Biochemist: Which surface does this nanobody cover on RpfG, a cyclic di-GMP phosphodiesterase response regulator from Desulfovibrionaceae?

Target sequence: MLKGREELLRIIRTISIGGPADGIEALTGPEYDPDIQELAEAVALMLAKIEAREDRLEQLLAKIRSDMVNTITAVAHALGARDAYTEGHGERVGVYARRLAQRLGLPAAEVERIRIAGTLHDIGKIGFSDRIFNSEDTPLTKEMVDEIHRHPEWGRDILKNLDFLGPALEYVYAHHELMDGSGYPRGLKGEDIPLGARILCVADYFDAMTTDRPYQRGRSVDEAFAILRSLAGTSLDADLVETFILEVEEDGTVQKP

Starting nanobody: DVQLVESGGGLVQPGGSLRLSCAASGDISYILYYGWYRQAPGKQRELVATISKNGNSGYADSVKGRFTISRDNAKNTVYLQMNSLRPEDTAVYYCNAARDILGDGFYDYWGQGTLVTVSS

The two are predicted to dock like this:
Amino acid sequence: MLKGREELLRIIRTISIGGPADGIEALTGPEYDPDIQELAEAVALMLAKIEAREDRLEQLLAKIRSDMVNTITAVAHALGARDAYTEGHGERVGVYARRLAQRLGLPAAEVERIRIAGTLHDIGKIGFSDRIFNSEDTPLTKEMVDEIHRHPEWGRDILKNLDFLGPALEYVYAHHELMDGSGYPRGLKGEDIPLGARILCVADYFDAMTTDRPYQRGRSVDEAFAILRSLAGTSLDADLVETFILEVEEDGTVQKP
Amino acid sequence: DVQLVESGGGLVQPGGSLRLSCAASGDISYILYYGWYRQAPGKQRELVATISKNGNSGYADSVKGRFTISRDNAKNTVYLQMNSLRPEDTAVYYCNAARDILGDGFYDYWGQGTLVTVSS
Repeated sequence: MLKGREELLRIIRTISIGGPADGIEALTGPEYDPDIQELAEAVALMLAKIEAREDRLEQLLAKIRSDMVNTITAVAHALGARDAYTEGHGERVGVYARRLAQRLGLPAAEVERIRIAGTLHDIGKIGFSDRIFNSEDTPLTKEMVDEIHRHPEWGRDILKNLDFLGPALEYVYAHHELMDGSGYPRGLKGEDIPLGARILCVADYFDAMTTDRPYQRGRSVDEAFAILRSLAGTSLDADLVETFILEVEEDGTVQKP
Repeated sequence: DVQLVESGGGLVQPGGSLRLSCAASGDISYILYYGWYRQAPGKQRELVATISKNGNSGYADSVKGRFTISRDNAKNTVYLQMNSLRPEDTAVYYCNAARDILGDGFYDYWGQGTLVTVSS
């Protein structure tokens, strides 16, 4: 019996059912039969090629998903370009939300879902009537406010057929829910609001406070922090606010070209 | 529209106290938070304190421990209690209200201001 034959067969059987190839490289050592060494080298090469193909497939899938997000974002910008504030806002909120999620230690897949939800959170504004965009200098009527309060639902409806978004759809739907239940569209309260949506809410408020508008300059970072703290515990998740402030103090604001 | 009217300013000696009031009227149902700002001559307007619709507050470091913001929801009035006043607190104090617009935007309303002078 060739030295290493039984171990090679065991590894091959393990691989054939989707298991790990641990130990295959050890069988190329000088203490094993030359035929076993040659077979182990061939198996190791085949596994390297399979792993490379799997990596390429994952890369292609990630690119397709990224292209879908970018396409939807571009459509939202083209149709929502009636509001100069929204230019760049989604991307900045996505970046802030990602940074907060990373600091909390969330899994990489969840961090990416939160980033995507942040990028796309306002896509429902595509459904706004012209009066909403033409009224920035006038008092908002109740009907206009009710229309504005529908955009999280409309955003969810626009995105609902993109299965790869998974939980991110709920984060878009809930991104204006407030911890005290005074938010919209459902009036969710406290921990009934998904963590991803609570993260978006903090990021969204911060970007809204620090971004210049046609008739209003953005607030300084220190002013925005004071306001976030005043909203903590009632409107915003208090732990998320403090974690967010630490994150921005350490790594700075998102660049505004 | 929202109107803000400040009162309570005046002349006070260092170490003294003043209480500012800001009466809010109009369509105030969508106000997210109120604030007090101040502007000394030749200086930029700066945040002093904020208070959320539910009563939580935030302060600039320069006034923390000396100033207290509060509100009376029944009167739609926001107060700034200023204690241990210093000459560097001399400024025109402005009431601010931030209204949520377009879901995630803010529009600021300002009062006309009330002068506080702290001088020995």

Structural biologist: It lies across several target helices, including those carrying Tyr205 and Ile227, and nearby loops bearing Asp180, Gln216 and Arg219. All three CDRs and some framework residues take part. Numbering is sequential along each chain, with no antibody scheme. The structures and the effects of mutations all come from computation, not experiment.

Biochemist: What does Tyr107Leu in CDR3 do in the first round?

Structural biologist: Predicted affinity is about level. The tyrosine only grazes target Glu136 and Gln216, while leucine rests against target Leu140, apparently trading one marginal contact for another. The starting design remains the running best.

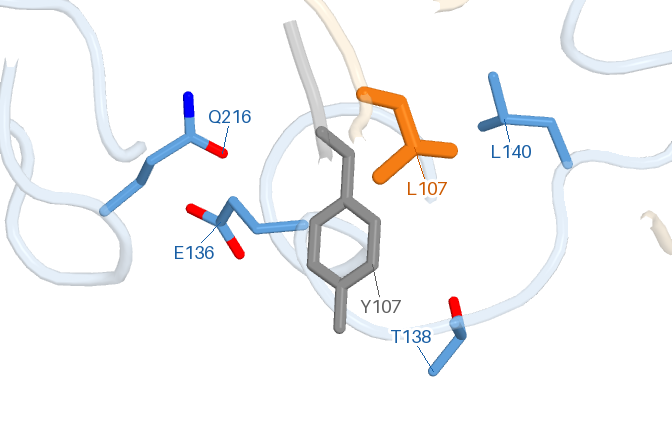
Tyr107Leu near target Glu136, Leu140 and Gln216, with the old side chain gray, the new one orange and target residues blue. Here and below, any dashes link polar atoms that lie close in one sampled model; the text follows the consensus of the predictions, so the two can differ.

Biochemist: And Asp108Trp, next door?

Structural biologist: Predicted affinity falls, so aspartate stays. It hydrogen-bonds to target Gln216 and forms a salt bridge with target Arg219. The tryptophan variant has no reliable pose, but a bulky, neutral ring presumably cannot replace those polar interactions.

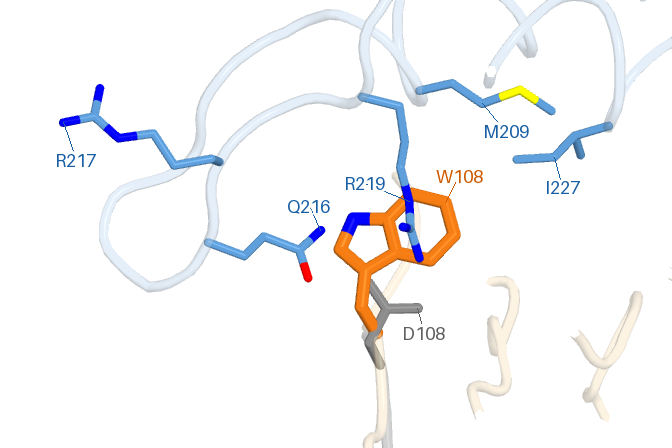
Asp108Trp with target Gln216 and Arg219.

Biochemist: What about Asp104Tyr, also in CDR3?

Structural biologist: The prediction hardly moves, and the mutation is not kept. A salt bridge to target Lys125 gives way to a hydrogen bond with target Asp83 and packing against target Phe128 and Ile132. The gains and losses may cancel, which suggests the charge is dispensable.

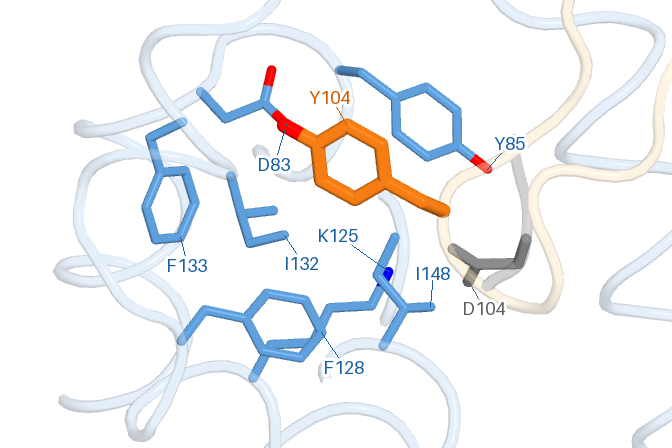
Asp104Tyr among target Asp83, Lys125, Phe128 and Ile132.

Biochemist: How do Asn54Arg and Gly58Tyr fare together in CDR2?

Structural biologist: Predicted affinity is far lower, and both are dropped. Binder Asn54 hydrogen-bonds to target Asp180 and lies against Thr234, while binder Gly58 skims target Ala226 and Ser230. Either larger side chain might crowd the interface, but the variant has no dependable pose to check.

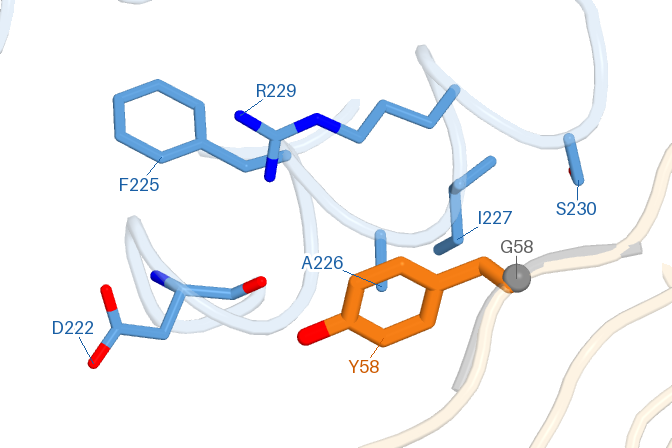
Gly58Tyr near target Ala226 and Ser230, with the variant laid onto the earlier design's pose.

Biochemist: Then Tyr33Phe in CDR1, with Asp104Leu?

Structural biologist: Predicted affinity rises, making this the running best. Without the hydroxyl, binder residue 33 loses its hydrogen bond to target Arg219 but packs against that arginine and still against Ile227. Binder Tyr37 loses its bond to Arg219 too. Leucine exchanges the salt bridge with target Lys125 for contact with Ile132. Nonpolar packing may suit both sites, though neither mutation can take the credit alone.

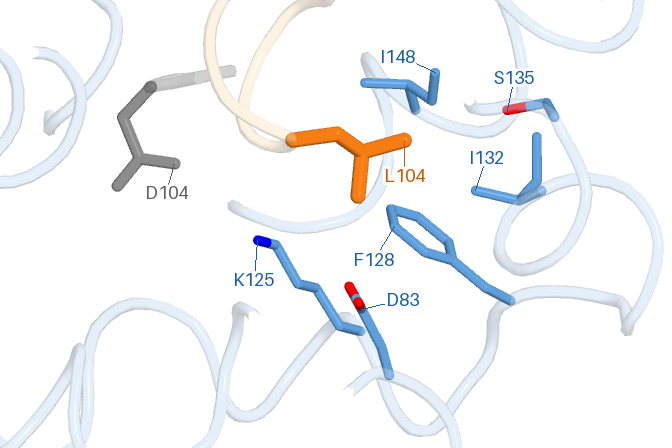
Asp104Leu near target Lys125 and Ile132, with the old binder laid onto the new pose.

Biochemist: From there, what happens with Phe33Gln and Tyr107Lys?

Structural biologist: The pair comes out behind in the prediction and is discarded. Glutamine keeps contact with target Ile227 and hydrogen-bonds to Ser230, but no longer lies against Arg219. Lysine adds a salt bridge to target Asp137. These polar gains may not repay the loss of the aromatic ring at 33.

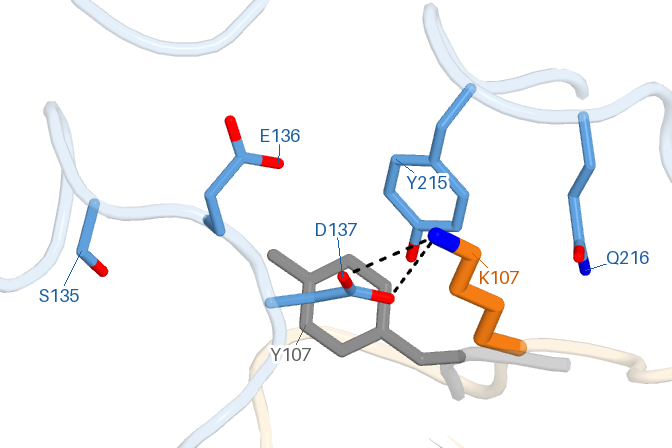
Tyr107Lys beside target Asp137 and Tyr215.

Biochemist: And Asn96Lys with Phe106Leu, both in CDR3?

Structural biologist: Together they are expected to hurt, so neither stays. Phenylalanine spans target Tyr205, Ala208 and Met209, of which leucine reaches only Met209. Lysine pairs with target Glu223, but puts a positive charge close to Arg219, which asparagine merely brushed. Thinner packing, repulsion or both could be responsible.

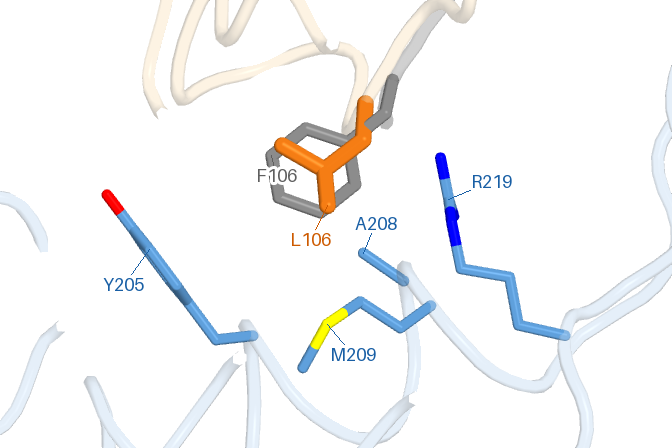
Phe106Leu with target Tyr205, Ala208 and Met209.

Biochemist: What does Leu102Pro do to that loop?

Structural biologist: Predicted affinity is essentially unchanged, as is the running best. Both residues touch target Ile148 and Tyr184, with proline contacting His151 and His176 instead of His149. The leucine side chain seems replaceable.

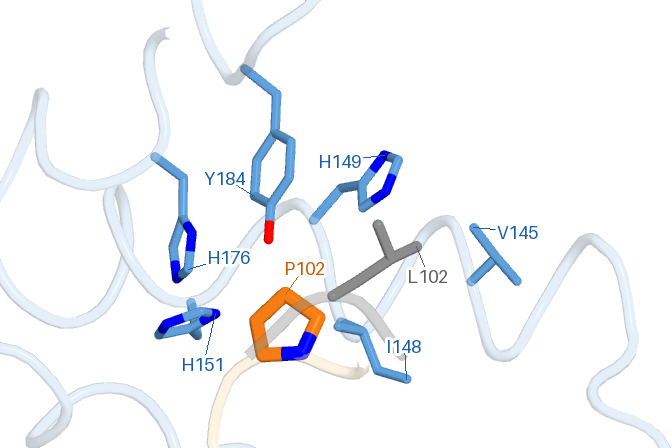
Leu102Pro among target Ile148, His149, His151, His176 and Tyr184.

Biochemist: How about Leu32Val in CDR1?

Structural biologist: Predicted affinity increases, and valine joins the running best. Leucine touches target Tyr205 and Leu231, and valine only Leu231. Elsewhere, binder Tyr37 regains its hydrogen bond to target Arg219, the backbone of binder Leu47 bonds to target Glu223, and binder Thr50 meets target Ala226. The shorter side chain may let this face of the nanobody settle more snugly.

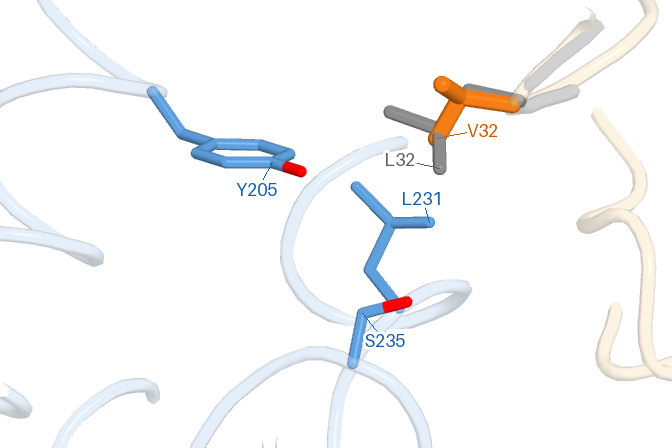
Leu32Val near target Tyr205 and Leu231.

Biochemist: What follows from Asp100Phe in CDR3?

Structural biologist: Predicted affinity falls sharply, and aspartate is retained. The ring packs against target Tyr205, which aspartate hardly reached. However, binder Thr50 loses target Ala226 and Ile227, and binder Asn54 loses its bond to target Asp180. Bulk here may shift the nanobody at CDR2's expense.

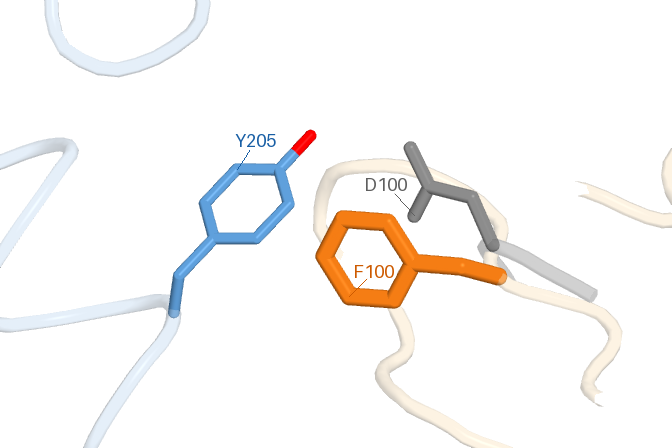
Asp100Phe beside target Tyr205.

Biochemist: And two arginines in CDR2, Lys53Arg and Asn56Arg?

Structural biologist: Predicted affinity is lower, so the pair is set aside. Binder Arg53 hydrogen-bonds to target Ser182, where lysine had no steady partner. Binder Arg56 preserves asparagine's contact with target Ser230 and its bond to the Ala232 backbone. These contacts do not explain the decline.

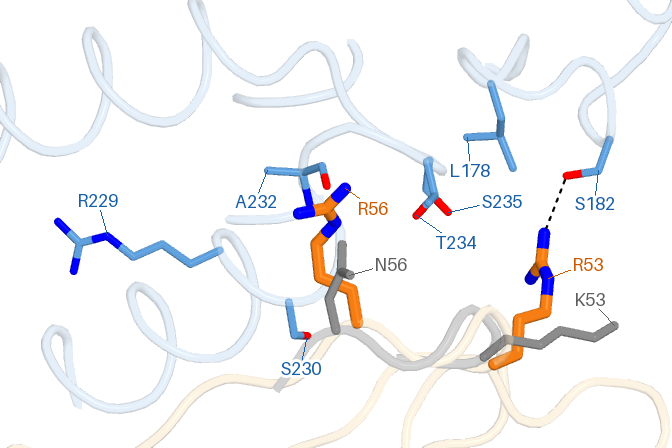
Asn56Arg and Lys53Arg with target Ser182, Ser230 and Ala232.

Biochemist: What about Arg99Leu, Asp100Met and Tyr107His, all in CDR3?

Structural biologist: Predicted affinity decreases, and none is kept. Leucine gives up arginine's contact with target Leu140, methionine leans on target Tyr205, and histidine remains peripheral. Binder Phe106 loses its backbone bond to target Gln216, and binder Thr50 leaves target Ala226. That echoes the earlier enlargement at 100, though the cause is not isolated.

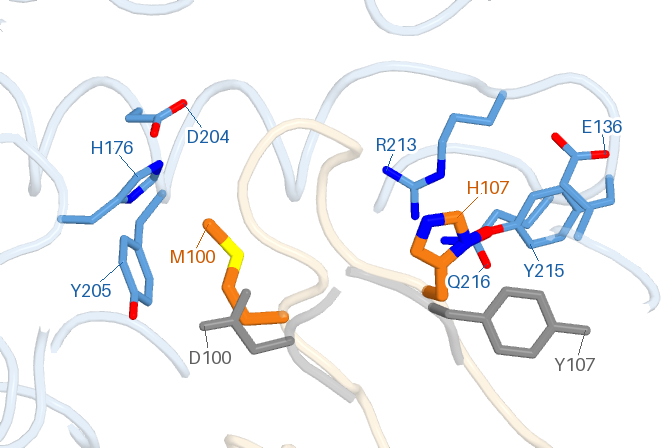
Tyr107His and Asp100Met near target Tyr205, Arg213, Tyr215 and Gln216.

Biochemist: How does a round with Phe33Ser, Ser52Thr and Tyr107Arg go?

Structural biologist: It comes out far behind in the prediction and is dropped. Phenylalanine covers target Met209, Arg219 and Ile227, whereas serine scarcely reaches Ile227. Threonine in CDR2 loses the hydrogen bond to the target's Ser230 backbone, while arginine gains one to its Glu136 backbone. A hollow left at 33 is one plausible cost, and the missing CDR2 bond another.

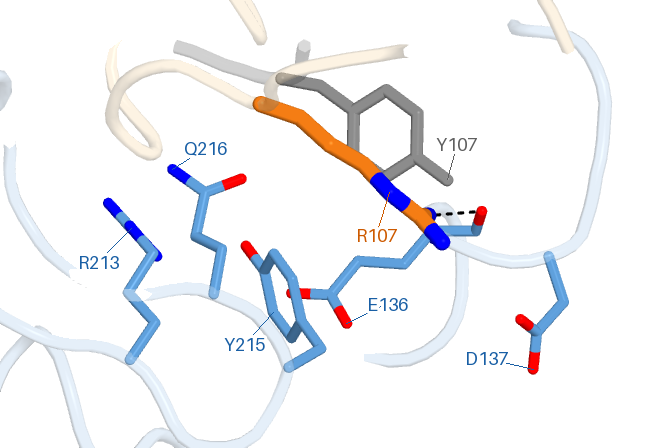
Tyr107Arg near target Glu136, Tyr215 and Gln216.

Biochemist: And Lys53Arg with Asp108Glu?

Structural biologist: Predicted affinity is much lower, so the running best stands. Arginine again reaches target Ser182. Glutamate keeps the salt bridge to target Arg219 but loses the hydrogen bonds and packing with Gln216. Length probably matters at 108 as well as charge, although Lys53Arg may share the blame.

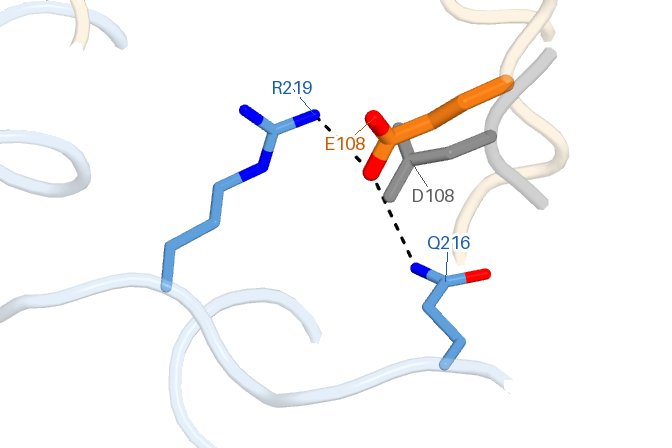
Asp108Glu with target Gln216 and Arg219.

Biochemist: What comes of Phe33Leu with Ala98Gln in CDR3?

Structural biologist: Predicted affinity falls steeply, and both are left out. Leucine retains target Ile227 but loses Met209 and Arg219. Glutamine grazes target Met209 and Ile227, where alanine grazed Arg219, and binder Leu47 parts from target Glu223. Being hydrophobic may not be enough at 33, or the larger residue at 98 may interfere.

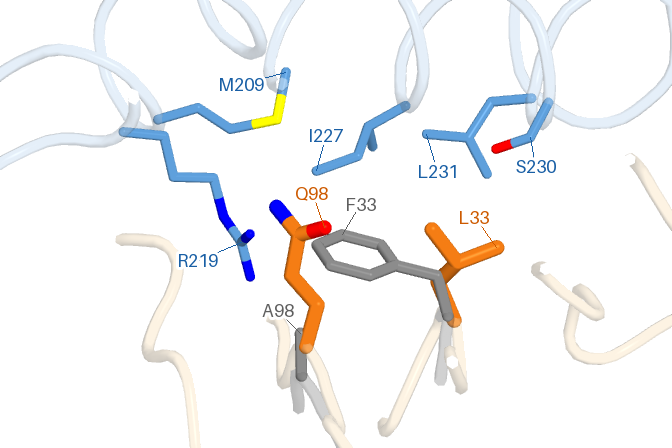
Phe33Leu and Ala98Gln near target Met209, Arg219 and Ile227.

Biochemist: And Thr50Leu in CDR2, with Gly103Tyr and Leu104Phe in CDR3?

Structural biologist: The combination is expected to hurt and is not adopted. Leucine keeps threonine's packing against target Ala226 and Ile227. Tyrosine preserves glycine's backbone bond to target Lys125 and spreads over Phe128, Ile132 and Ile148, while phenylalanine at 104 moves from target Lys125 and Ile132 to Asp83 and Phe133. Meanwhile CDR2 loses hydrogen bonds to target Asp180 and Ala232, so the added bulk may again disturb the overall fit.

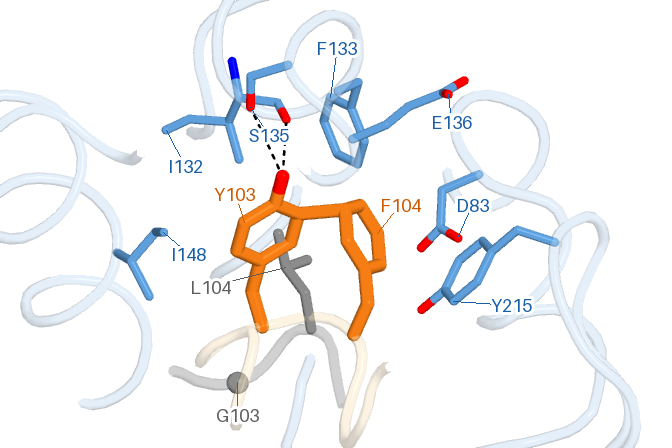
Gly103Tyr and Leu104Phe among target Asp83, Ile132, Phe133 and Ile148.

Biochemist: What do Asn56Arg, Arg99Gln and Leu102Gly do together?

Structural biologist: They come out ahead in the prediction and enter the running best. Arginine at 56 keeps the contacts with target Ser230 and Ala232. Glutamine lets go of target Leu140, and glycine gives up leucine's packing against target Val145, Ile148, His149 and Tyr184. Binder Tyr30 now reaches target His149, and binder Lys53 bonds to target Ser182. A slimmer CDR3 may let the other loops approach, but the contributions cannot be separated, and Asn56Arg also appeared in a pair that fell behind.

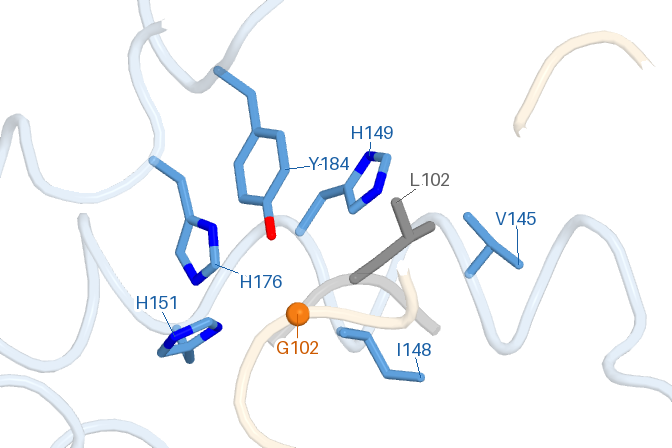
Leu102Gly near target Val145, Ile148, His149 and Tyr184.

Biochemist: Which design is best overall?

Structural biologist: That one, carrying Leu32Val, Tyr33Phe, Asn56Arg, Arg99Gln, Leu102Gly and Asp104Leu. Its predicted affinity is far higher than the starting design's, and its interface is modelled with confidence.

Final nanobody: DVQLVESGGGLVQPGGSLRLSCAASGDISYIVFYGWYRQAPGKQRELVATISKNGRSGYADSVKGRFTISRDNAKNTVYLQMNSLRPEDTAVYYCNAAQDIGGLGFYDYWGQGTLVTVSS

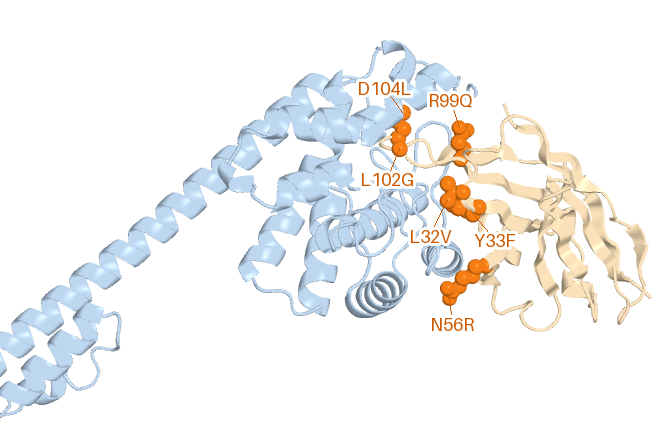
The final complex, with the target pale blue, the binder pale orange and side chains that differ from the start as orange spheres.

Biochemist: So what does this target want from a binder?

Structural biologist: The predictions favor aromatic rings against its helices: binder Phe33 on target Ile227 and Leu231 and the adjoining Arg219, and binder Phe106 on target Tyr205, Ala208 and Met209. They favor aspartate at binder 108, whose length and charge appear to suit both target Gln216 and Arg219. In CDR2, the small polar Thr50, Ser52 and Asn54 meet target Ile227, Ser230 and Asp180 respectively. Evidence for most of these comes from combined mutations, whereas the predicted benefit of the compact valine at binder 32 is isolated.

Binder positions 102, 104 and 107 look more tolerant, with glycine, leucine and tyrosine in the best design. The predictions argue against a bulky hydrophobic residue at 100, replacing Asp108 and, less certainly, losing either aromatic ring or placing positive charge beside target Arg219. Above all, they disfavor extra local packing that costs CDR2 its contacts with the target.